The target is the F-box protein SKIP8 from Tistrella.

Target sequence: MSDDTETRQRADIQALLRAHAAFYEAFVTRDFAAMQAIWAARLPIACIHPGWGALVGREAVMTSWRTILANPSSPTLAVDLIDVTVYDSTARILAYERINDAVLIATNLLAREDGAWKIVHHQSGPTPPPTEYATVPPHRLN

Starting minibinder: SSSRLVVIRPNVRNADDARRLLRSLFGFDDDLIERVVAALESGPNPIERAAEAIREALGEDGLTTEEIVQLRDLFERFVYRRQ

In silico complex, binder last:
């Protein structure tokens, strides 16, 4: 009984992580159709690209992605997950975005729409470089 | 994710990051989290001892293959990030 509940909760988190990854995959592959599908269709959405003002509403957000993804360059991207928090039917993911030589920090909000996790907010901007922090006093724990 | 051009990995700088991500990604309770972190911080074979703590708590089939892969990635990031 509790095992089924825990299994479903972990499966839901995996679905969240897959939706979050799909957003970045659409970005890197310049796939506008995939980008449209990952964003919520009916829930209110907003986006703040690095250096931009806020874009509110699906029409403004999708117009911005169409323009950005029309660039034929396909960057390499690494995403470092800082925090993943679920608030019932909404989730917040904080991450570093390492695009070529630049490092940005992002806030991504996802919400359930028709049983699936969808992006409802993406905000990315400048950050101090991630600070490494030693978690074990001596590196030689032999 | 292991997608083609996108690498997505946990940002684990210290034990507090590991605790937070073990809870949010896998739903582990406090007792299991502390056993896992203790195994990762000290002693021989930290990744294998952490995996054993999880098997003892959840059983042999308590996690999917995908979850096991994600856990080992988190463990490796934690253990080897210090280098």

None of these binders was made or tested, so every structure and every effect on binding is a prediction.

The first step was I8Q+D73S. In the starting design, which served as the reference, I8 on the binder's first strand packed against the target's A21, V79 and L81, while D73 on helix 4 had no steady contact. The variant was expected to be a much weaker binder. It could not be placed reliably on the target, leaving no contacts to show which change was responsible.

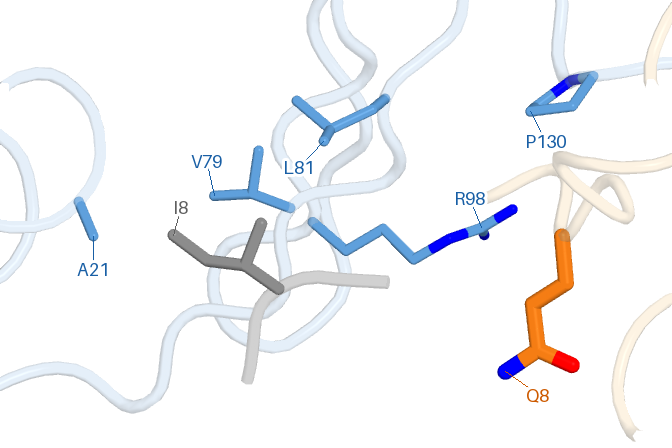
I8Q overlaid on the earlier pose near target A21, V79 and L81, with the old side chain gray, the new one orange and target residues blue. Each close-up shows one of several predicted models, with close polar atoms joined by dashes; only those that persist from model to model count as bonds in the text.

Step two was L21H+S24R+R77N. On helix 1, binder L21 grazed target L81, I82 and D83, and binder S24 rested on target V84 and hydrogen-bonded to its backbone. On helix 4, R77 just reached target D80. The prediction was a much stronger binder, and it became the reference.

In a shifted pose, H21 hydrogen-bonded to the backbone of target L81 and packed against I82, R24 made a salt bridge to target D83 and a hydrogen bond to T85, and N77 lay against target Y133. Binder N11 and V12 also gained hydrogen bonds to Y133, as did binder Y80 to target A134. Helix 1 probably now suited the exposed backbone and acidic side chain of the target's strand, though no single change can take the credit.

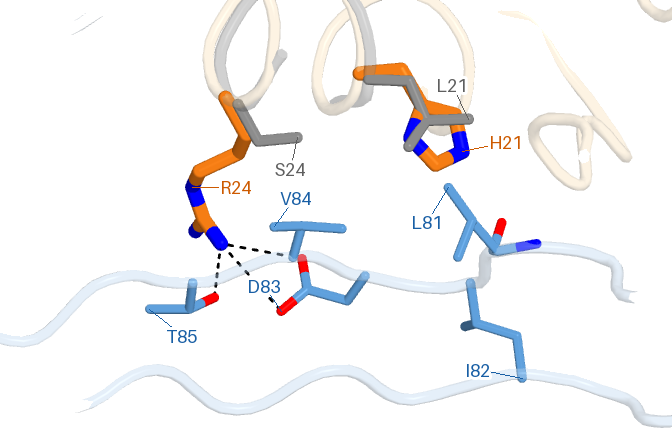
S24R and L21H beside target L81, I82, D83, V84 and T85.

Next came V7L+R24Y. Binder V7 paired its backbone with target V79, and R24 held target D83 and T85. A much weaker binder was expected, and no dependable pose emerged. Tyrosine cannot form the salt bridge, a plausible cause, although the longer leucine may also have fitted poorly.

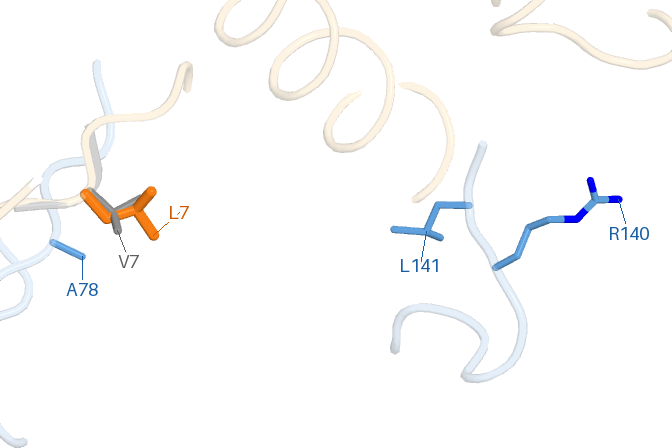
V7L with target A78, R140 and L141.

Step four, I8V+V12M, altered the isoleucine resting on target A21, V79 and L81 and the loop valine whose backbone bonded to target Y133. This design was expected to be a much weaker binder. V8 no longer reached A21, and M12 only brushed target E132. Hydrogen bonds to target T85, E132 and A134 also went. Valine, one carbon smaller, may have underfilled the nonpolar patch, but its effect cannot be separated from the methionine's.

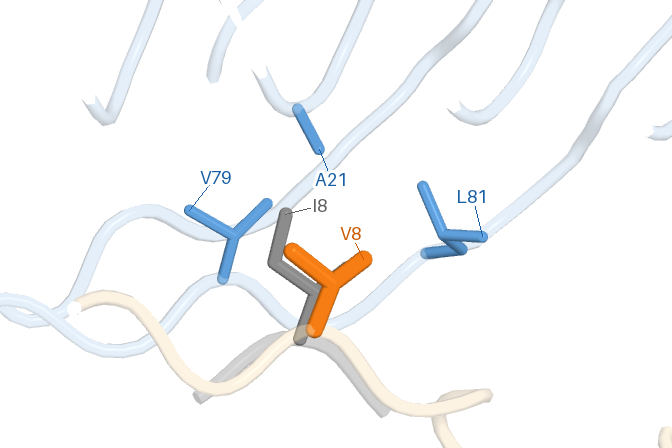
I8V against target A21, V79 and L81.

Step five combined R4Y+V6I+Y80L. Binder R4 had a salt bridge to target E25, V6 nestled among target Y24, E25, V28 and L77, and Y80 shared a backbone hydrogen bond with target A134. The expectation was a weaker binder. The pose moved, with Y4 against target V28 and S74, I6 keeping only E25 and V28, and L80 making no lasting contact. New backbone bonds to target L77 apparently did not repay the lost salt bridge and packing.

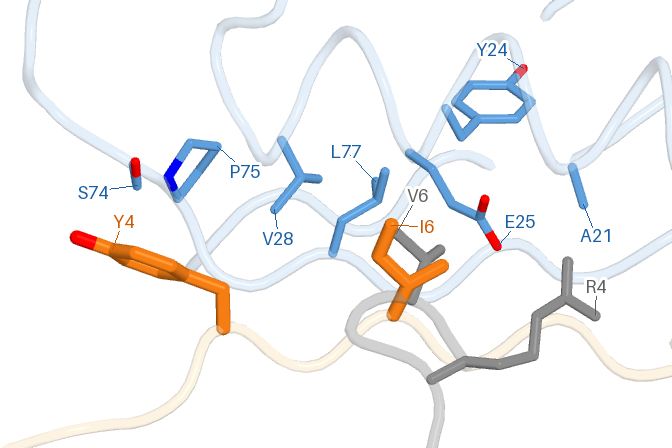
V6I and R4Y among target Y24, E25, V28, S74 and L77.

In step six, R4G+F26Q+Q70S replaced the same arginine, a helix 1 phenylalanine that skimmed target R10, and a helix 4 glutamine hydrogen-bonded to target Q14. The result was predicted to be a much weaker binder, with no trustworthy placement. Glycine has no side chain and serine a short one, so lost polar contacts are a reasonable guess.

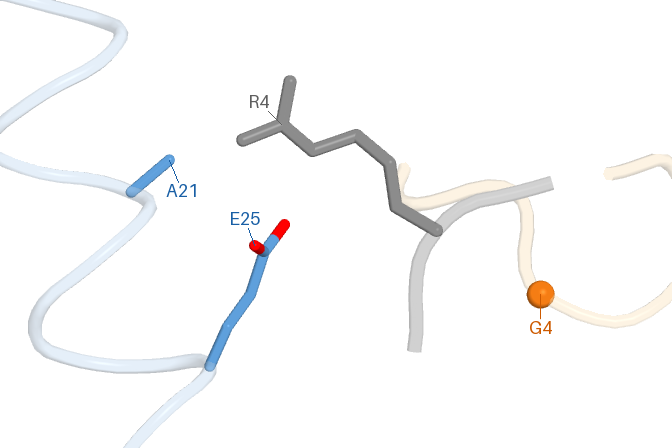
R4G overlaid on the earlier pose near target A21 and E25.

F26A+D73A followed. Binder F26 had only its light contact with target R10, while D73, in this reference, formed a salt bridge with target R140. The pair was expected to give a much weaker binder. No clear pose was found. Alanine cannot keep that salt bridge, and removing the large phenylalanine might have loosened the binder's own fold.

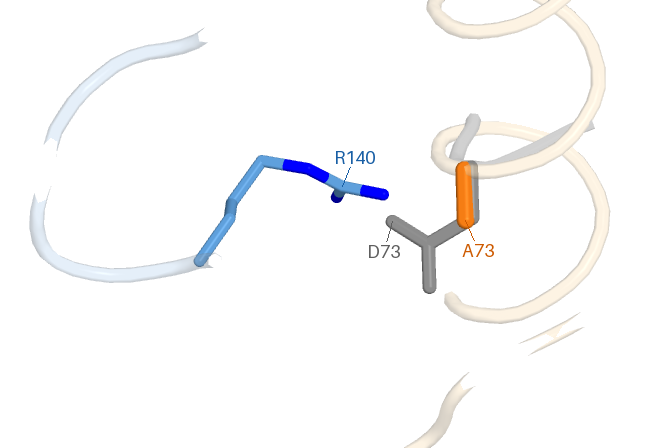
D73A overlaid on the earlier pose beside target R140.

Step eight was S1Y+R9K+R24Y. Binder S1 had no steady partner, R9 paired its backbone with target V79 and L81, and R24 engaged target D83 and T85. A much weaker binder was predicted, and its position was uncertain. Lysine can keep both the charge and the backbone bonds of R9, so suspicion falls on R24Y, shared with step three, without proof.

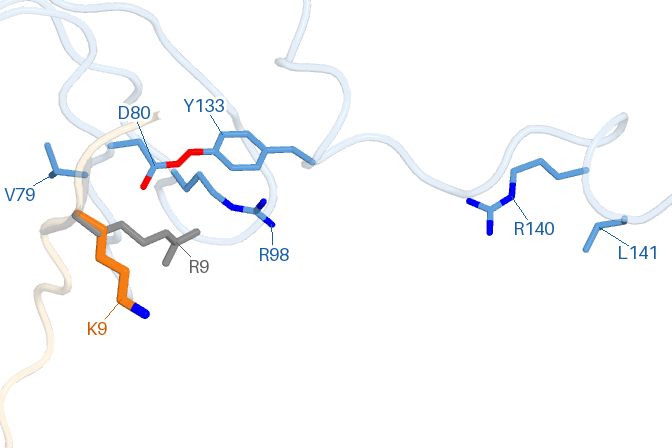
R9K near target V79, D80, R98 and Y133.

Step nine tried R24H+L63H, changing that same partner of target D83 and T85 along with a loop leucine that grazed target R10. It was expected to be a much weaker binder and had no reliable pose. Histidine is shorter than arginine and mostly neutral, which probably makes it a poorer match for an aspartate.

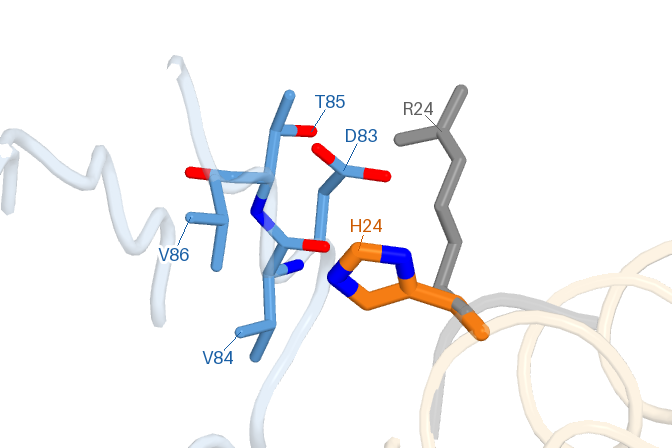
R24H beside target D83, V84, T85 and V86.

Step ten was N11Y+T65G. On the binder's strand, N11 packed against target D80, I82 and Y96, paired its backbone with L81 and hydrogen-bonded to Y133. Binder T65, on helix 4, had no steady contact. This variant was expected to be a stronger binder and took over as the reference.

Y11 gave up the bond to Y133 but kept the rest, adding packing against target P130 and T131 and hydrogen bonds to the backbone and side chain of T131. A broad ring tipped with a hydroxyl seems well suited to bridging the target's strand and this loop. G65 still had no steady contact, making tyrosine the likelier contributor, though it was not tried alone.

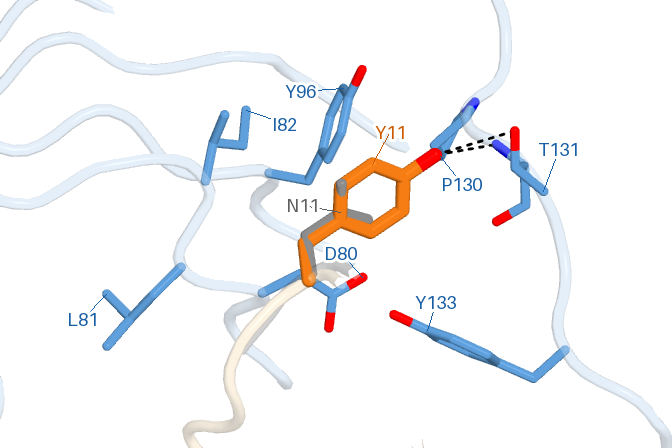
N11Y among target D80, I82, Y96, P130, T131 and Y133.

Step eleven made R24K+N77D+R81N. Binder R24 bonded to target D83 and T85, while N77 and R81 both leaned on target Y133. A weaker binder was expected. K24 preserved the arginine's interactions, and N81 stayed on Y133 while bonding to the backbone of target A134. However, D77 disengaged, and binder Y11 and Y80 lost hydrogen bonds to the side chain of target T131 and to A134, respectively. The cost therefore seems to lie along the target's loop.

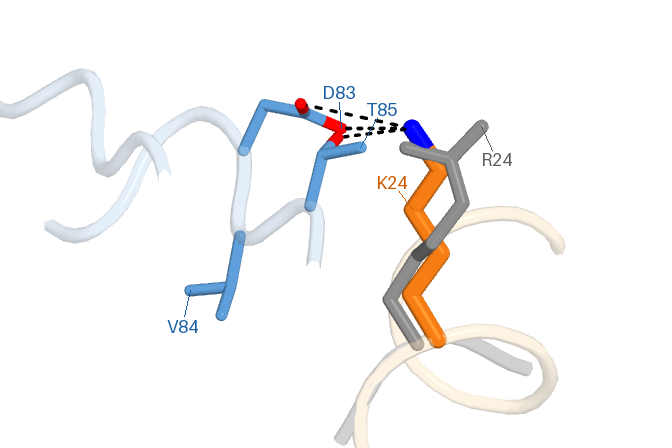
R24K with target D83, V84 and T85.

Then came L5I+E67I+R81F. Binder L5 lightly touched target E25, V28, T29 and L77, E67 formed a salt bridge with target R10 and packed against Q14, and R81 rested on target Y133. The combination was expected to be a much weaker binder. In an altered pose, I5 met target V28 and F81 met E132 and V136, but I67 had no steady partner and binder Y11 left target T131. The added nonpolar contact probably could not replace the lost polar bonds.

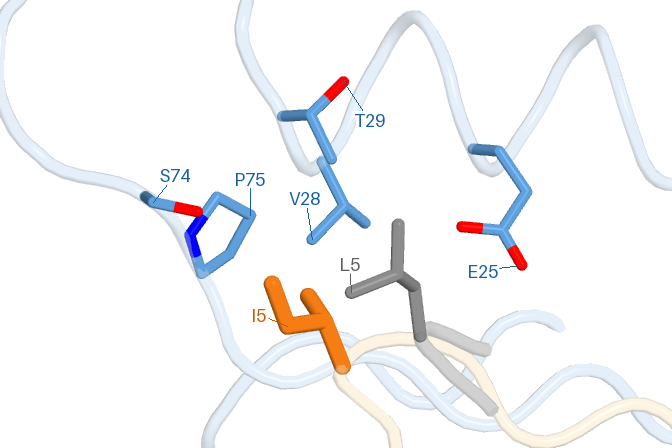
L5I near target E25, V28 and T29.

Step thirteen was I8V+V12Q+G62S. Binder I8 covered target A21, V79 and L81, while the backbones of V12 and G62 bonded to target Y133 and R10, respectively. The prediction was a much weaker binder. S62 kept its bond, but the pose shifted, V8 retained only L81, Q12 lost contact, and binder Y11 traded target T131 for E132. As in step four, shrinking position 8 while lengthening position 12 appeared to unsettle both sites.

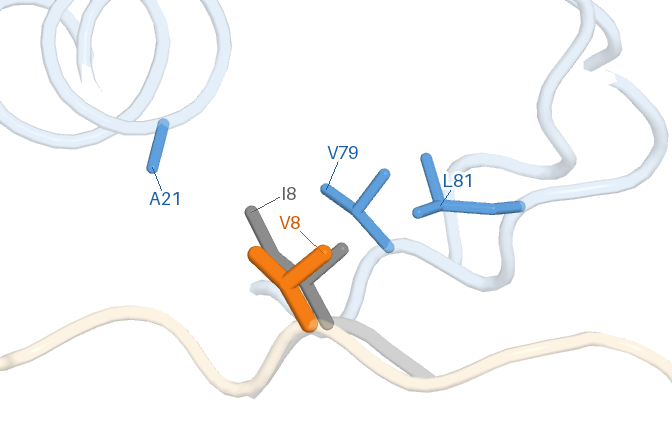
I8V facing target A21, V79 and L81.

Step fourteen, I8Q+R81A, replaced the isoleucine on that same patch and the arginine lying against target Y133. This design was expected to bind about as well as the reference, which stayed in place. Q8 kept the isoleucine's packing and added hydrogen bonds to target H20 and the backbone of L17, while A81 only grazed Y133.

Glutamine seems long enough to cover the patch while finding partners for its polar tip. That casts suspicion on D73S in step one, although the surrounding design differed. Binder Y80 also lost its bond to target A134, suggesting that this bond is dispensable or was compensated for.

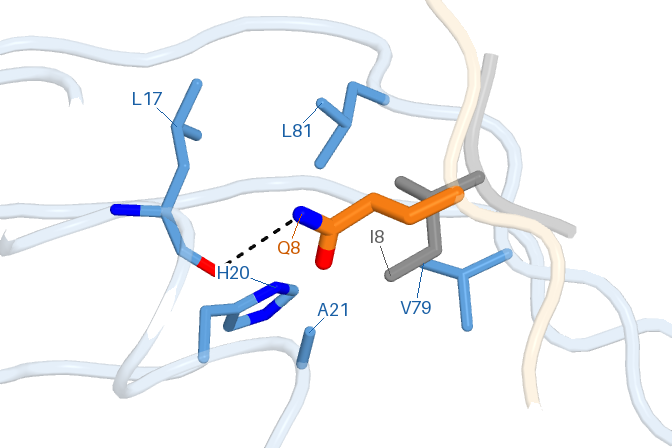
I8Q with target L17, H20, A21, V79 and L81.

Step fifteen brought P10Y+Y11L+F26Q. Binder P10 brushed target L81 and Y133, Y11 spanned the target's strand and its loop at P130 and T131, and F26 skimmed target R10. A much weaker binder was expected. Y10 packed against L81 and Q26 hydrogen-bonded to target Q9, but L11 held only the strand, and binder V12 and N77 let go of Y133. Leucine lacks tyrosine's reach and hydroxyl, which may explain part of the decline.

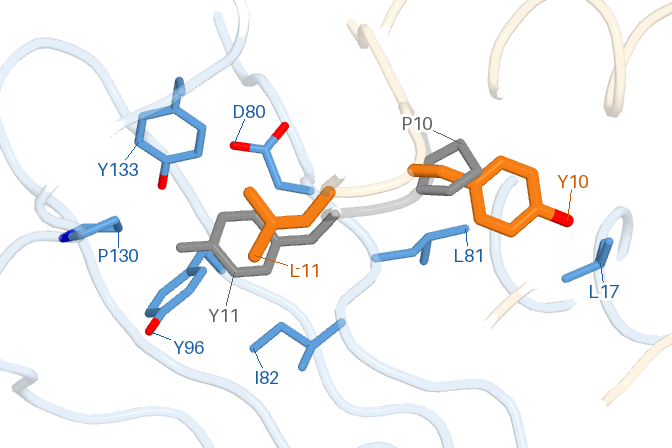
Y11L and P10Y near target D80, L81, I82, Y96 and P130.

In step sixteen the changes were V12M+E76Q+Y80F. Binder V12 bonded through its backbone to target Y133, E76 had a salt bridge to target R140, and Y80 lay against R140 while bonding to the backbone of A134. The variant was expected to be a weaker binder. M12 just reached Y133, Q76 grazed target V136, and F80 packed against V136. Neutralizing the glutamate likely helped release R140, and the bond at position 12 was lost again.

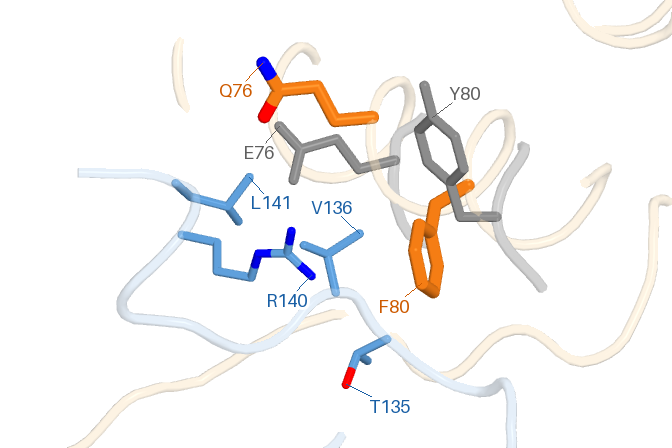
Y80F and E76Q beside target T135, V136, R140 and L141.

Step seventeen was R13W+R24H+R81H. Binder R13 skimmed target T131, R24 held target D83 and T85, and R81 leaned on target Y133. Together the changes were predicted to make a much weaker binder. The pose moved, with W13 against target E132, Y133 and V136 and H81 against V136. H24 hydrogen-bonded to D83 without a salt bridge, and binder Y11 lost its hydrogen bonds to T131. Both the missing charge and the tryptophan's bulk could have contributed.

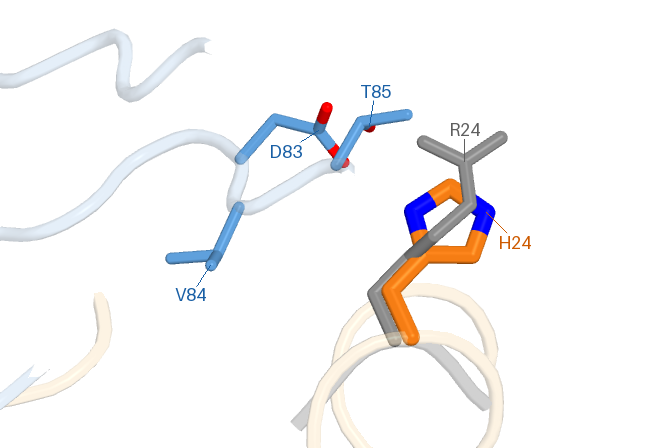
R24H next to target D83, V84 and T85.

I8T+R9L+R24Y made up step eighteen. Binder I8 sat on target A21, V79 and L81, R9 paired its backbone with the latter two, and R24 bonded to target D83 and T85. The expectation was a much weaker binder, and no convincing pose emerged. Every design carrying R24Y fared this way, consistent with a need for positive charge there, though other changes always came with it.

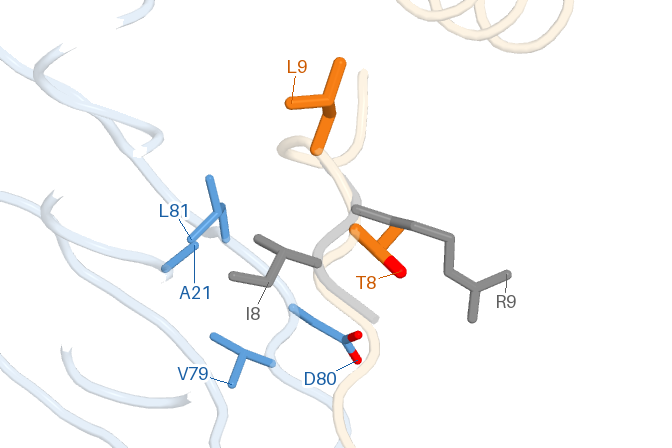
I8T and R9L with target A21, V79, D80 and L81.

Step nineteen tried Y11W+R13K+E67D. Binder Y11 linked the target's strand to T131, R13 brushed that threonine, and E67 paired with target R10 while touching Q14. This was expected to be a much weaker binder. W11 packed broadly but made no bonds to T131, K13 met target E132, and D67 hydrogen-bonded to Q14 without the R10 salt bridge. Tryptophan lacks the hydroxyl and aspartate is shorter than glutamate, so even these similar residues probably missed the required geometry.

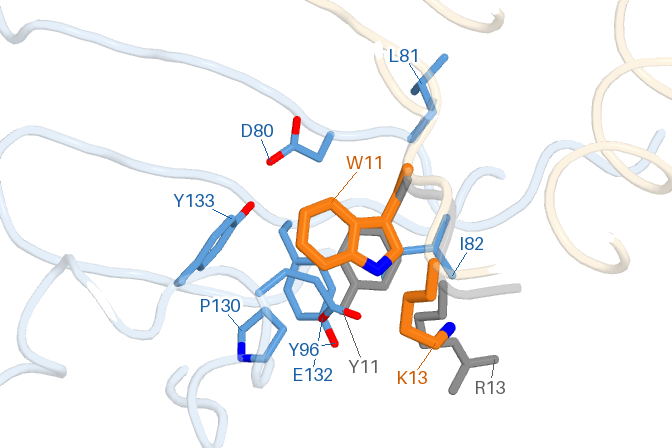
Y11W and R13K among target D80, I82, Y96, P130, E132 and Y133.

The best design was the one from step ten, carrying N11Y+L21H+S24R+T65G+R77N, and it was expected to be a much stronger binder than the start.

Final sequence: SSSRLVVIRPYVRNADDARRHLRRLFGFDDDLIERVVAALESGPNPIERAAEAIREALGEDGLTGEEIVQLRDLFENFVYRRQ

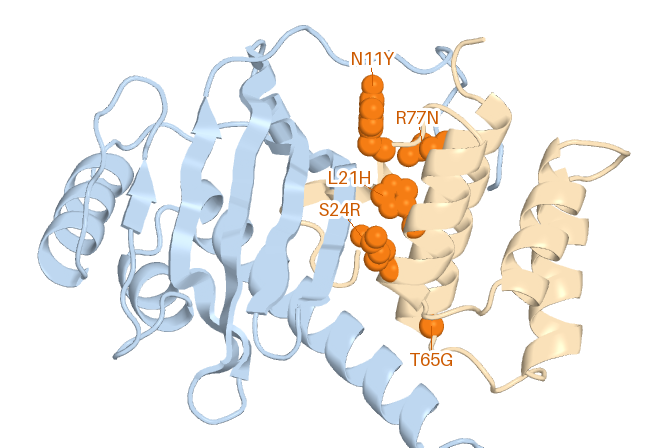
The final complex, with the target pale blue, the binder pale orange and side chains that differ from the start as orange spheres.

For this target, the predictions favor a binder strand that pairs its backbone with target V79 and L81 through positions 7, 9 and 11, with valine packing at 6. Position 8 appears to need enough length to reach target A21, as isoleucine and glutamine could. Tyrosine is preferred at 11, where it ties the target's strand to T131, and valine at 12. On helix 1, the favored pattern is histidine at 21 and a positive charge at 24, preferably arginine, facing target D83 and T85. On helix 4, it is glutamates at 67 and 76 opposite target R10 and R140, with asparagine at 77 against target Y133.

The predictions disfavor tyrosine or histidine at binder position 24, smaller residues at 8, longer ones at 12, replacing F26 or D73, and trading salt bridges for nonpolar contact. Because the changes always came in groups, each of these preferences is an inference, firmest where it recurred across several steps.